# An antibody Fv against an Actinomycetes RHIM domain-containing protein

The binder covers a mostly helical surface of a RHIM domain-containing protein from Actinomycetes. Two stretches far apart in sequence form the patch, one of them running on into a loop. Glutamates and arginines are plentiful, with small polar and hydrophobic side chains among them.

Target sequence: MGLSDSLSLAALGAVALSEGITFLYDEARELLKRWRERRDREVVEVPGSAAGVLDAPLSAAEVADSVVARNAESLTSLRRALIEYAEEGRVPDPGDRGLLDTVDALRRVLEVAYGQRITFRGEQREPTGSGIDVAVEADVVEGYLAGLRARGGLHPGTEVRAEMRIGRVSAGGEAVGVDLDGRSG

Starting design: VH: QVQLVQSGAEVKKPGASVKVSCKASGYTFLNHAINWVRQAPRQGLEWMGMIRPVKGLTRYAQKFKDRVTMTRDTSTSTVYMELSSLRSEDTAVYYCARIKRRPTEDDNDYWGQGTLVTVSS VL: DIVMTQTPLSLSVTPGQPASISCRSSESLDEDDEDTYLYWYLHKPGQPPQLLIYLVSDRFSGVPDRFSGSGSGTDFTLKISRVEAEDVGVYYCMQLYYYPITFGGGTKVEIK

Computed backbone of the complex, before any changes:
């Protein structure tokens, strides 16, 4: 079950929120670009970041191809909704609930993809790089669905919680909470 | 009405610096990035960089990164572009611009009148 | 950086005749977005650049309907159905898809 942290974003001032939006926008754009250039790879490599807008450094990640593929339309749509803020200097209103929900939605997709929290300096939530909660909800699974897929396993000390809500898995479908090395069931 | 009014023409020697101003009016200054674009004689248009006024965040074209500084003064709604270590190749008309990806009747693309900078020995 | 290549470098056109300008980008400008961030400007001597076409094919306010844009992916075209004396200048394509913002090398349009 996905949880919204749009209220923690409301604690940011307009400047910090603007920097956070720009960061998420740029990360989504880069993830989509690397995904399109992946060729035969099952994962997309994303470099870490020490951006000052984050409360702590973001670690490099290997993002499962299937996670990006299933979310590409959402990443594109959410990123496009933020373009005036990220590219054209529009100042976000921290009181705009719809904007905050959009920003948090984009962040949540990126957190699932990267396997780690993304927290901005000044927010009241778990720090960047800390454990993740994975929540997946689907009405019908006709193919392969994973909450988290990590090629080569997880780094020591990484804490993962996965929650899935699925209406039905059709014939030939498969859903897994955590897929390590592509053999988890 | 939206206006971007630039400072007047300048003549500089090689090695000097120039600082061009762009005063915005008719819109909420903090809500729009300002781009700088130049055109040298017999050359094409060249983007130099942009500044977001709210915190003064900048992006610079790699070619100018080591010589350009963009700043703003929110109290006067003015942005500045400073180019240092001038060479004759920097002779150009310099424009500030508010560029929109989806211009609308109420939120348009707009350019300053241009500032000629001449660099001669 | 996304390289924008325009052809031809110049055009000499008899008044009333059509003109066509090509712009090719080094990367697709219409990846996963519904929009394609390709723009056309006209730069006349002594004036700032004037936006003609935004998002490939949409005419900017006040631009005559003799100007039209088309294309997708990496290949784009600006057409002037009947060139008039006021259309003289240098035409540039520009992309706003990815920083840095880049322009084509320009196409100078002249009257014969």
């Amino acid at each position: 079950m996905g949880l919204s942290d749009s209220l923690s974003l409301a604690a940011l001032g307009a400047v910090a929120l603007s920097e956070g939006i720009t960061f998420l926008y740029d990360e989504a754009r880069e993830l989509l670009k690397r995904w399109r250039e992946r060729r035969d790879r099952e994962v997309v490599e994303v470099p870490g970041s020490a951006a000052g807008v984050l409360d702590a450094p973001l670690s490099a990640a290997e993002v499962a191809d299937s996670v990006v593929a299933r979310n590409a339309e959402s990443l594109t749509s959410l990123r496009r909704a933020l373009i005036e803020y990220a590219e054209e200097g529009r100042v976000p209103d921290p009181g705009d609930r719809g904007l905050l929900d959009t920003v948090d939605a984009l962040r949540r997709v990126l957190e699932v993809a990267y396997g780690q929290r993304i927290t901005f300096r000044g927010e009241q939530r778990e720090p960047t790089g800390s454990g993740i909660d994975v929540a997946v909800e689907a009405d019908v699974v006709e193919g392969y669905l994973a909450g988290l897929r990590a090629r080569g396993g997880l780094h020591p000390g990484t804490e993962v919680r996965a929650e899935m809500r699925i209406g039905r898995v059709s014939a030939g479908g498969e859903a897994v909470g955590v897929d390590l090395d592509g053999r988890s069931g | 009405q939206v206006q971007l009014v630039q400072s007047g023409a300048e003549v500089k020697k090689p090695g000097a610096s120039v600082k061009v101003s762009c005063k915005a009016s008719g819109y909420t200054f903090l809500n729009h990035a300002i781009n700088w674009v130049r055109q040298a004689p017999r050359q094409g248009l060249e983007w130099m960089g942009m500044i977001r006024p709210v915190k003064g965040l900048t992006r610079y074209a790699q070619k100018f990164k080591d010589r350009v500084t963009m700043t703003r003064d929110t109290s006067t709604s003015t942005v500045y572009m400073e180019l240092s270590s001038l060479r004759s190749e920097d002779t150009a008309v310099y424009y500030c611009a508010r560029i929109k990806r989806r211009p609308t009747e109420d939120d348009n693309d707009y350019w300053g009148q241009g500032t000629l900078v001449t660099v001669s020995s | 950086d996304i390289v924008m290549t325009q052809t031809p470098l110049s055009l000499s056109v008899t008044p009333g005749q059509p003109a066509s300008i090509s712009c090719r980008s080094s990367e697709s400008l219409d990846e996963d977005d519904e929009d394609t961030y390709l723009y056309w400007y006209l730069h006349k001597p002594g004036q700032p650049p004037q936006l003609l076409i935004y998002l490939v094919s949409d005419r900017f306010s006040g631009v005559p309907d003799r100007f039209s844009g088309s294309g997708s992916g990496t290949d784009f075209t600006l057409k002037i159905s009947r060139v008039e004396a006021e259309d003289v200048g240098v035409y540039y394509c520009m992309q706003l898809y990815y920083y840095p913002i880049t322009f084509g090398g320009g196409t100078k349009v002249e009257i014969k």

Residues are numbered sequentially along each chain, not by an antibody scheme. However plausible they look, the structures and binding effects here are all computed, not measured. Each design is made from the running best and compared with it, beginning with the starting design.

## The heavy-chain CDR3 near target R80

Q: Heavy-chain R102 lies close to another positive side chain, target R80. What does reversing its charge with R102E do?

A: Computed binding goes down sharply, and the antibody can no longer be placed on the target with confidence. Glutamate might be expected to attract R80, so the contacts do not explain the loss.

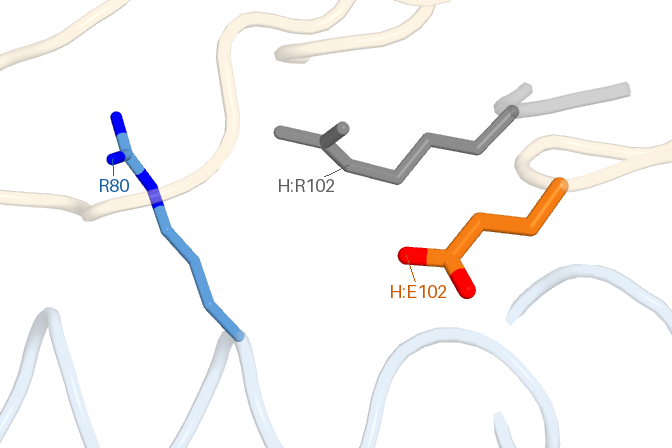
Heavy-chain R102E beside target R80, with the old side chain in gray, the new one in orange and the target in blue. Only one of the repeated predictions is pictured each time, with dashes for its possible hydrogen bonds; the discussion ignores those that don't recur across predictions.

Q: What if heavy-chain R102Q puts a neutral side chain beside target R80?

A: Predicted affinity is again far lower, with no reliable complex. Since both reversing and removing the charge do harm, arginine may have a role of its own here, perhaps in shaping the loop.

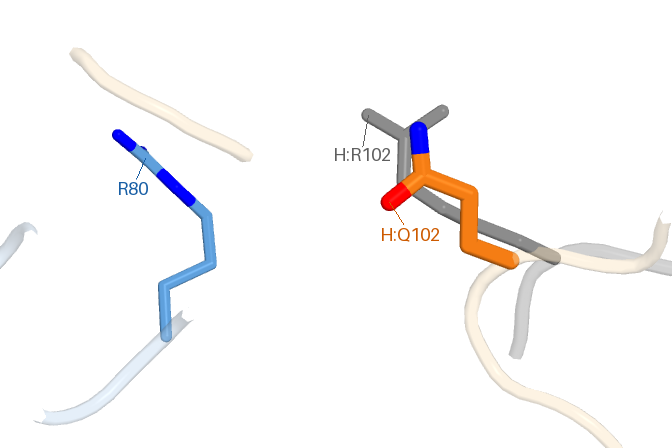
Heavy-chain R102Q beside target R80.

## The CDR1 loops and the light-chain CDR3

Q: Heavy-chain N31, in CDR1, hydrogen-bonds to the backbone of target R90 and V91. Light-chain Y98, in CDR3, rests against target R29. How does a design with both N31Q and Y98W fare?

A: The predicted effect is strongly negative, and no dependable binding position emerges. Both mutations add size and may disturb a close fit, but their effects cannot be separated.

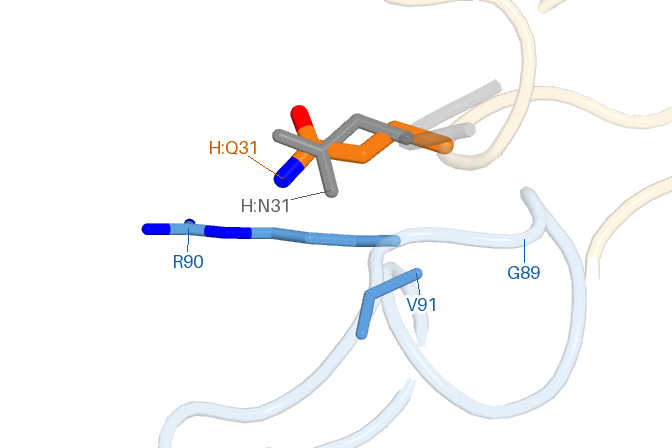
Heavy-chain N31Q with target G89, R90 and V91.

Q: Light-chain D35, in CDR1, forms a salt bridge with target R80. What follows from D35W?

A: Predicted binding is greatly reduced, leaving the arrangement of the complex uncertain. Tryptophan gives up the charge pairing and needs much more room, and either could account for the loss.

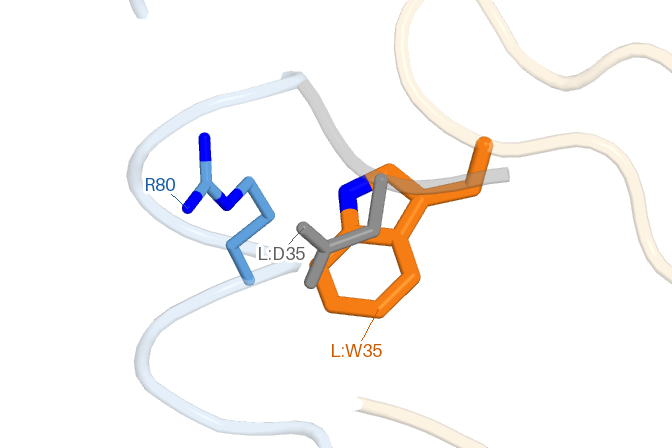
Light-chain D35W beside target R80.

## The loops facing the target's N-terminal region

Q: Heavy-chain K55, in CDR2, lies against target V15 and E19 and forms a salt bridge with the latter. What does K55F do?

A: Computed binding goes down steeply, and the new contacts cannot be read with confidence. A rigid, nonpolar ring may be a poor neighbour for the charged E19.

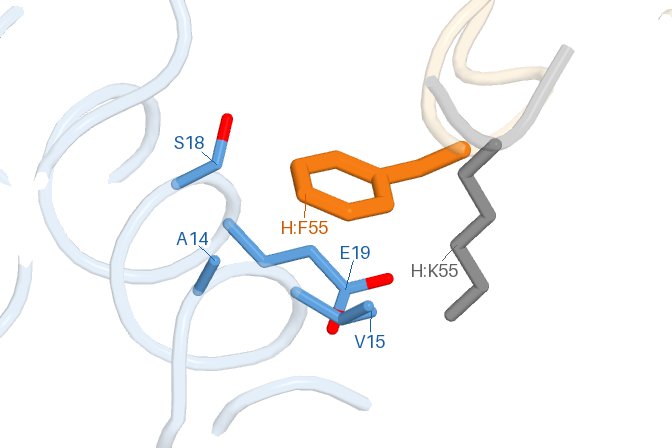
Heavy-chain K55F with target A14, V15, S18 and E19.

Q: Light-chain D35 pairs with target R80, and light-chain Y98 leans on target R29. What happens with D35P and Y98P together?

A: Predicted affinity is much lower, with no convincing complex. The prolines remove both interacting side chains and may distort the loops, though neither can be singled out. The starting design remains the running best.

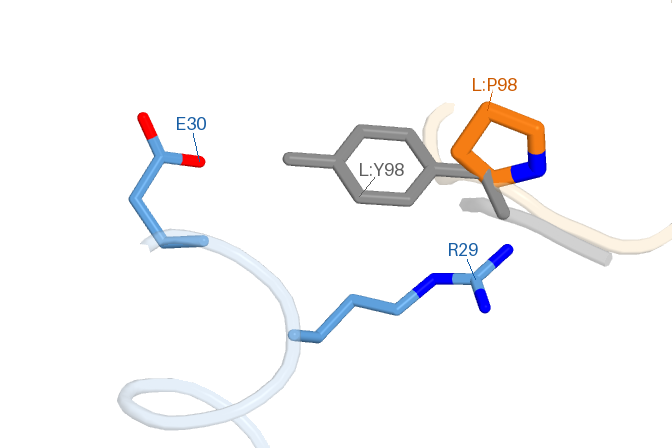
Light-chain Y98P with target R29 and E30.

Q: Heavy-chain L57, in CDR2, makes no consistent contact with the target. What is the effect of L57W?

A: Predicted binding is improved, and this design becomes the running best. The tryptophan lies against target V15, S18 and E19, probably covering helical surface that leucine did not reach. That seems to outweigh the loss of the salt bridge from heavy-chain K55 to target E19 and of a hydrogen bond from light-chain Y99 to target E87.

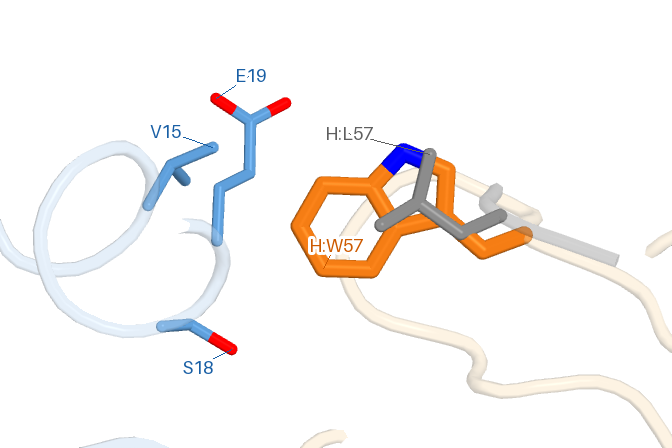
Heavy-chain L57W with target V15, S18 and E19.

## The heavy chain around target A86 to G89

Q: In the running best, heavy-chain R52 of CDR2 hydrogen-bonds to target T22 and sits against G89, while heavy-chain K55 touches target V15. What do R52L and K55D do together?

A: Their predicted effect is strongly negative, and the antibody finds no well-defined position. Leucine cannot make the arginine's hydrogen bond, and the loop also turns more negative. This design alone cannot show which mutation matters.

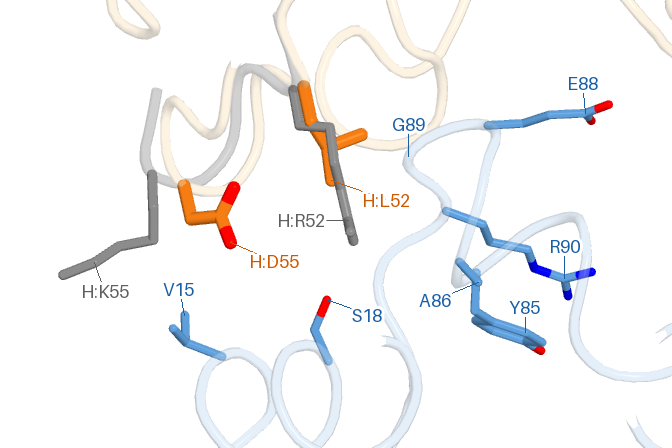
Heavy-chain R52L and K55D, laid onto the earlier design's pose, with target V15, S18, Y85, A86 and E88 to R90.

Q: Heavy-chain R101, in CDR3, lies along target I83, E87 and E88, holding E88 by a salt bridge and a backbone hydrogen bond. What if R101Y is combined with heavy-chain R52K, at the contact with target T22 and G89?

A: Predicted binding is essentially unchanged, and the running best stays. The lysine still touches G89 and hydrogen-bonds to the backbone of target A86. The tyrosine keeps the packing and backbone bond without the salt bridge, while heavy-chain K55 pairs with target E19 again. Both replacements may be adequate, or a gain may cancel a loss.

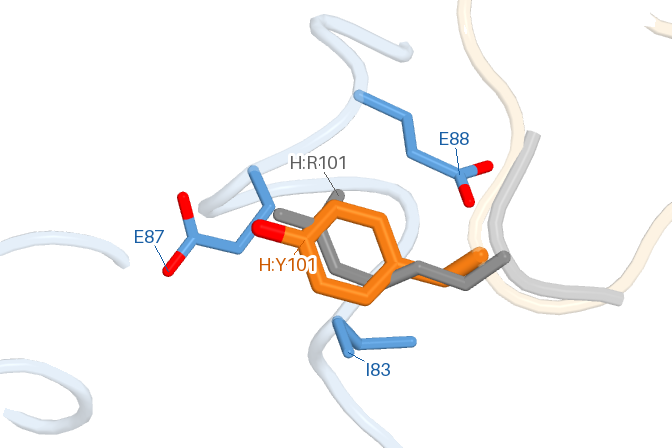
Heavy-chain R101Y with target I83, E87 and E88.

Q: What does heavy-chain R52Q do alone, replacing the arginine that reaches target T22 and G89?

A: Computed binding goes far down, and no trustworthy complex is obtained. Glutamine can hydrogen-bond but is shorter and uncharged. Together with the leucine and lysine designs, this suggests that the position needs a long, positive side chain.

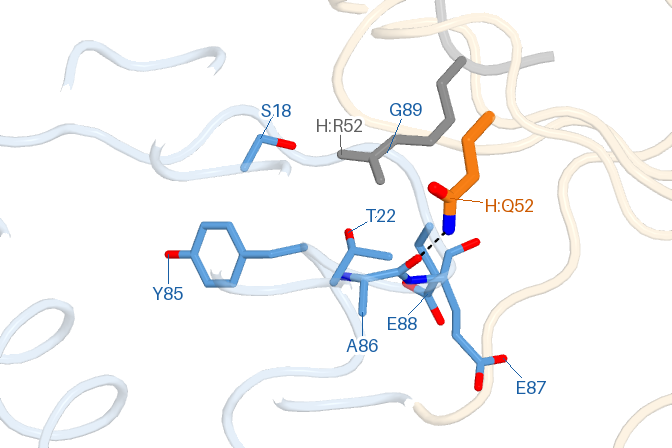
Heavy-chain R52Q with target S18, T22 and Y85 to G89.

Q: Heavy-chain W57 covers target V15, S18 and E19, and heavy-chain R101 lies along target I83, E87 and E88. How does W57L with R101Y compare?

A: Predicted affinity is lower. The leucine only grazes E19, while the tyrosine keeps the packing and hydrogen-bonds to E87 but cannot form the salt bridge with E88. Losing the tryptophan's coverage is a plausible cause, although R101Y may contribute.

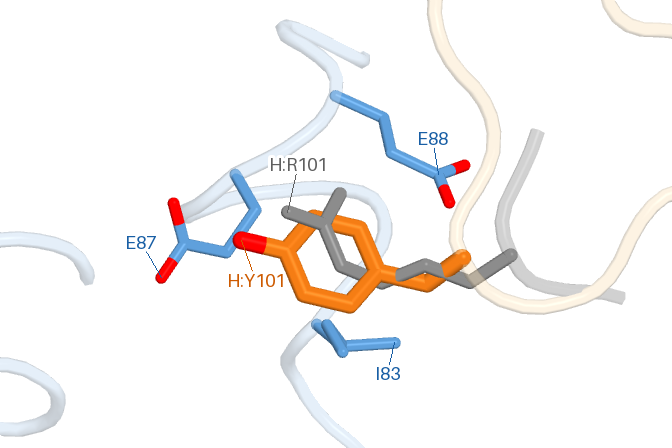
Heavy-chain R101Y against target I83, E87 and E88.

Q: Heavy-chain A33, in CDR1, sits against target E88, and their backbones share a hydrogen bond. What comes of A33H?

A: Predicted binding is severely reduced, with no clear placement on the target. Where backbones approach so closely, there is probably little room for a ring. The running best still carries only heavy-chain L57W.

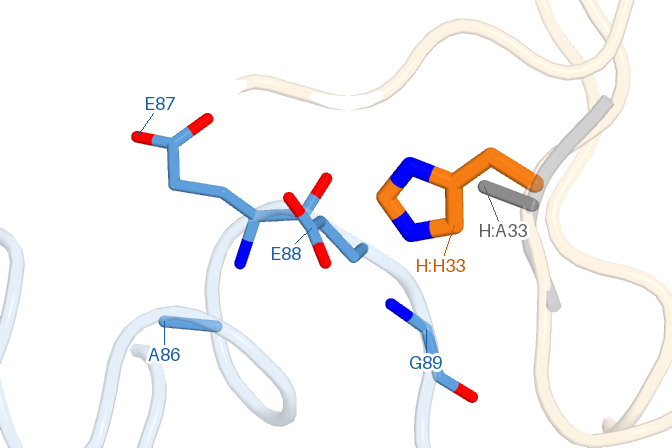
Heavy-chain A33H with target A86, E87, E88 and G89.

## The heavy-chain CDR2 along target V15 to T22

Q: Heavy-chain K55 touches target V15, and heavy-chain W57 spans target V15, S18 and E19. What is the result of K55D with W57L?

A: Computed binding goes up, making this the running best. The leucine just brushes target T22, and the aspartate sits near the like charge of E19, so the local contacts do not explain the gain. Elsewhere, heavy-chain R59 gains a salt bridge with target D26 and light-chain E34 settles against target R80, hinting at a shift in how the antibody sits.

With leucine restored, this design differs from the start only by K55D, which therefore earns the credit for the advance over the start. It also makes R52L the likelier cause of the loss when those two were paired.

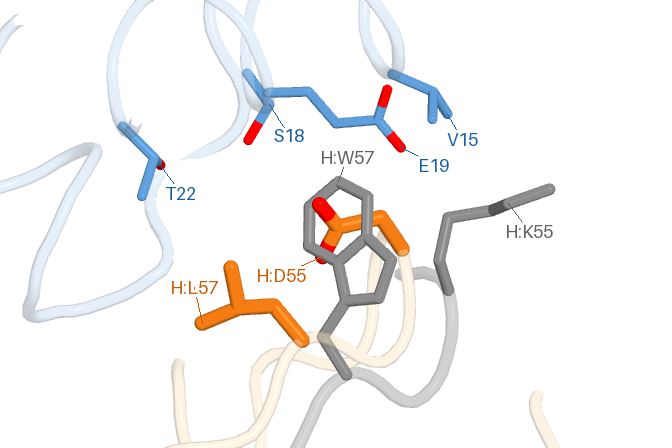
Heavy-chain K55D and W57L with target V15, S18, E19 and T22.

Q: Heavy-chain R52 now hydrogen-bonds to target S18, T22 and the backbone of Y85, and touches G89. What does R52K do here?

A: The predicted effect is positive, and R52K joins K55D in the running best. Lysine keeps all those contacts. Heavy-chain V54 now meets target S18, while heavy-chain D55 hydrogen-bonds to S18 and rests against target E19. The slimmer lysine may let the loop sit closer while keeping its charge. Its earlier neutral result came with R101Y and different neighbours, either of which could have masked a benefit.

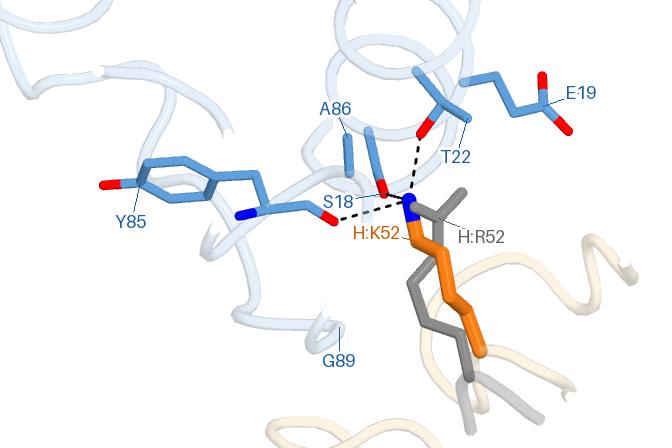
Heavy-chain R52K with target S18, E19, T22, Y85, A86 and G89.

Q: Heavy-chain D55 hydrogen-bonds to target S18 and lies against S18 and E19. What happens when D55N keeps the shape but removes the charge?

A: Predicted binding is reduced, so aspartate stays. Asparagine still bonds to S18 and touches E19, but heavy-chain K52 trades its bonds to target S18 and Y85 for the backbone of A86. The salt bridge with target E87 also passes from heavy-chain R101 to heavy-chain R59. The aspartate's charge may help to position the nearby lysine.

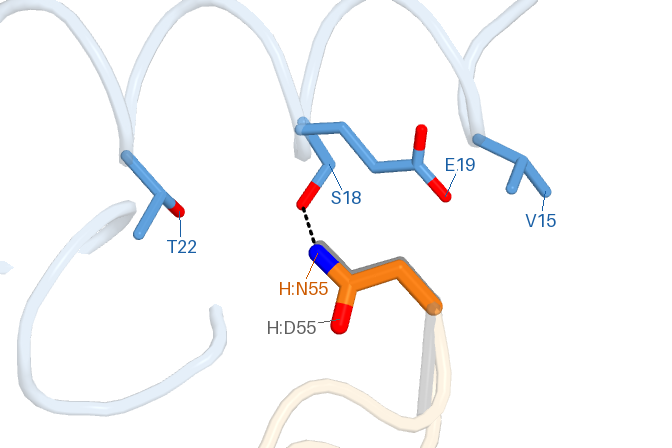
Heavy-chain D55N with target V15, S18, E19 and T22.

## Both chains at target E87 and E88

Q: Heavy-chain A33 meets target E88 backbone to backbone, whereas light-chain L96, in CDR3, has no lasting target contact. How do A33N and L96H fare together?

A: Predicted affinity is far lower. The asparagine keeps the backbone bond and also bonds to the backbone of target E87, while the histidine has no regular target partner. However, heavy-chain R101 loses its salt bridge with E88, light-chain Y99 comes away from E87, and heavy-chain L57 leaves target T22. Crowding at position 33 would agree with A33H, but L96H may share the blame.

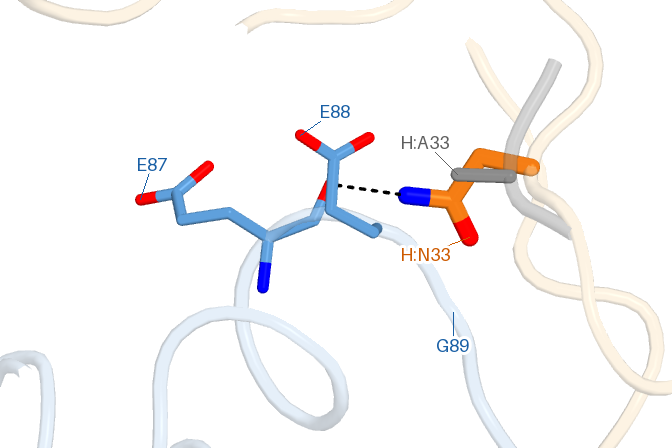
Heavy-chain A33N with target E87, E88 and G89.

Q: Light-chain Y99, in CDR3, rests against target E87. What does removing its hydroxyl with Y99F do?

A: Predicted binding is about unchanged, and tyrosine is kept. Phenylalanine lies against E87 as well, suggesting that the ring matters more than the hydroxyl.

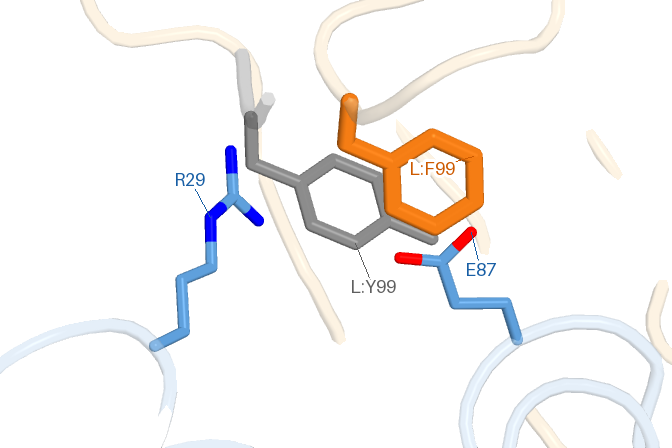
Light-chain Y99F with target R29 and E87.

## The whole interface

The best design overall carries heavy-chain R52K and K55D. Its predicted affinity is far higher than that of the start, and its interface is modelled with confidence.

Final design: VH: QVQLVQSGAEVKKPGASVKVSCKASGYTFLNHAINWVRQAPRQGLEWMGMIKPVDGLTRYAQKFKDRVTMTRDTSTSTVYMELSSLRSEDTAVYYCARIKRRPTEDDNDYWGQGTLVTVSS VL: DIVMTQTPLSLSVTPGQPASISCRSSESLDEDDEDTYLYWYLHKPGQPPQLLIYLVSDRFSGVPDRFSGSGSGTDFTLKISRVEAEDVGVYYCMQLYYYPITFGGGTKVEIK

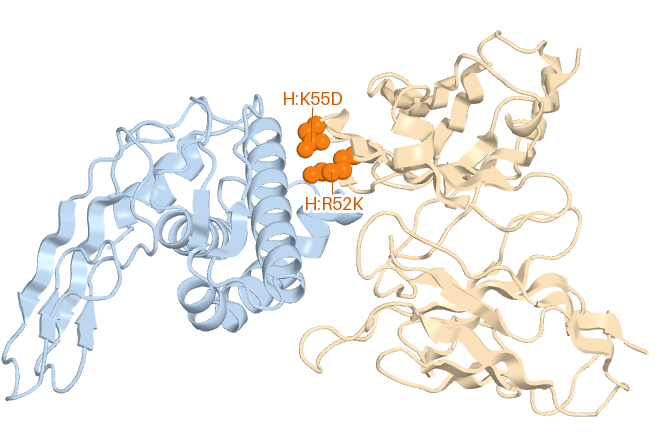
The final complex, with the target in pale blue, the binder in pale orange and the side chains of heavy-chain R52K and K55D as orange spheres.

The predictions favor a binder whose heavy chain grips target E87 to V91. Heavy-chain N31 and a small A33 bond to the target's backbone, while heavy-chain K100 and R101 offer positive charge to its glutamates. Tyrosine preserves the packing at position 101 but shows no advantage.

Along target S18 to D26, they favor a long, positive side chain at heavy-chain 52, preferably lysine when aspartate is at 55, with heavy-chain R59 pairing with target D26. Tryptophan at heavy-chain 57 helps alongside K55, but is untested in the final design. The light chain adds aromatic packing: Y98 against target R29 and K33, and tyrosine or phenylalanine at 99 against target E87.

The predictions argue against bulk at heavy-chain 33, an uncharged residue at heavy-chain 52, and phenylalanine or asparagine at heavy-chain 55. They also favor keeping heavy-chain R102 and light-chain D35. Neither has a steady target contact in the final complex, yet every design that replaces one has far lower predicted affinity.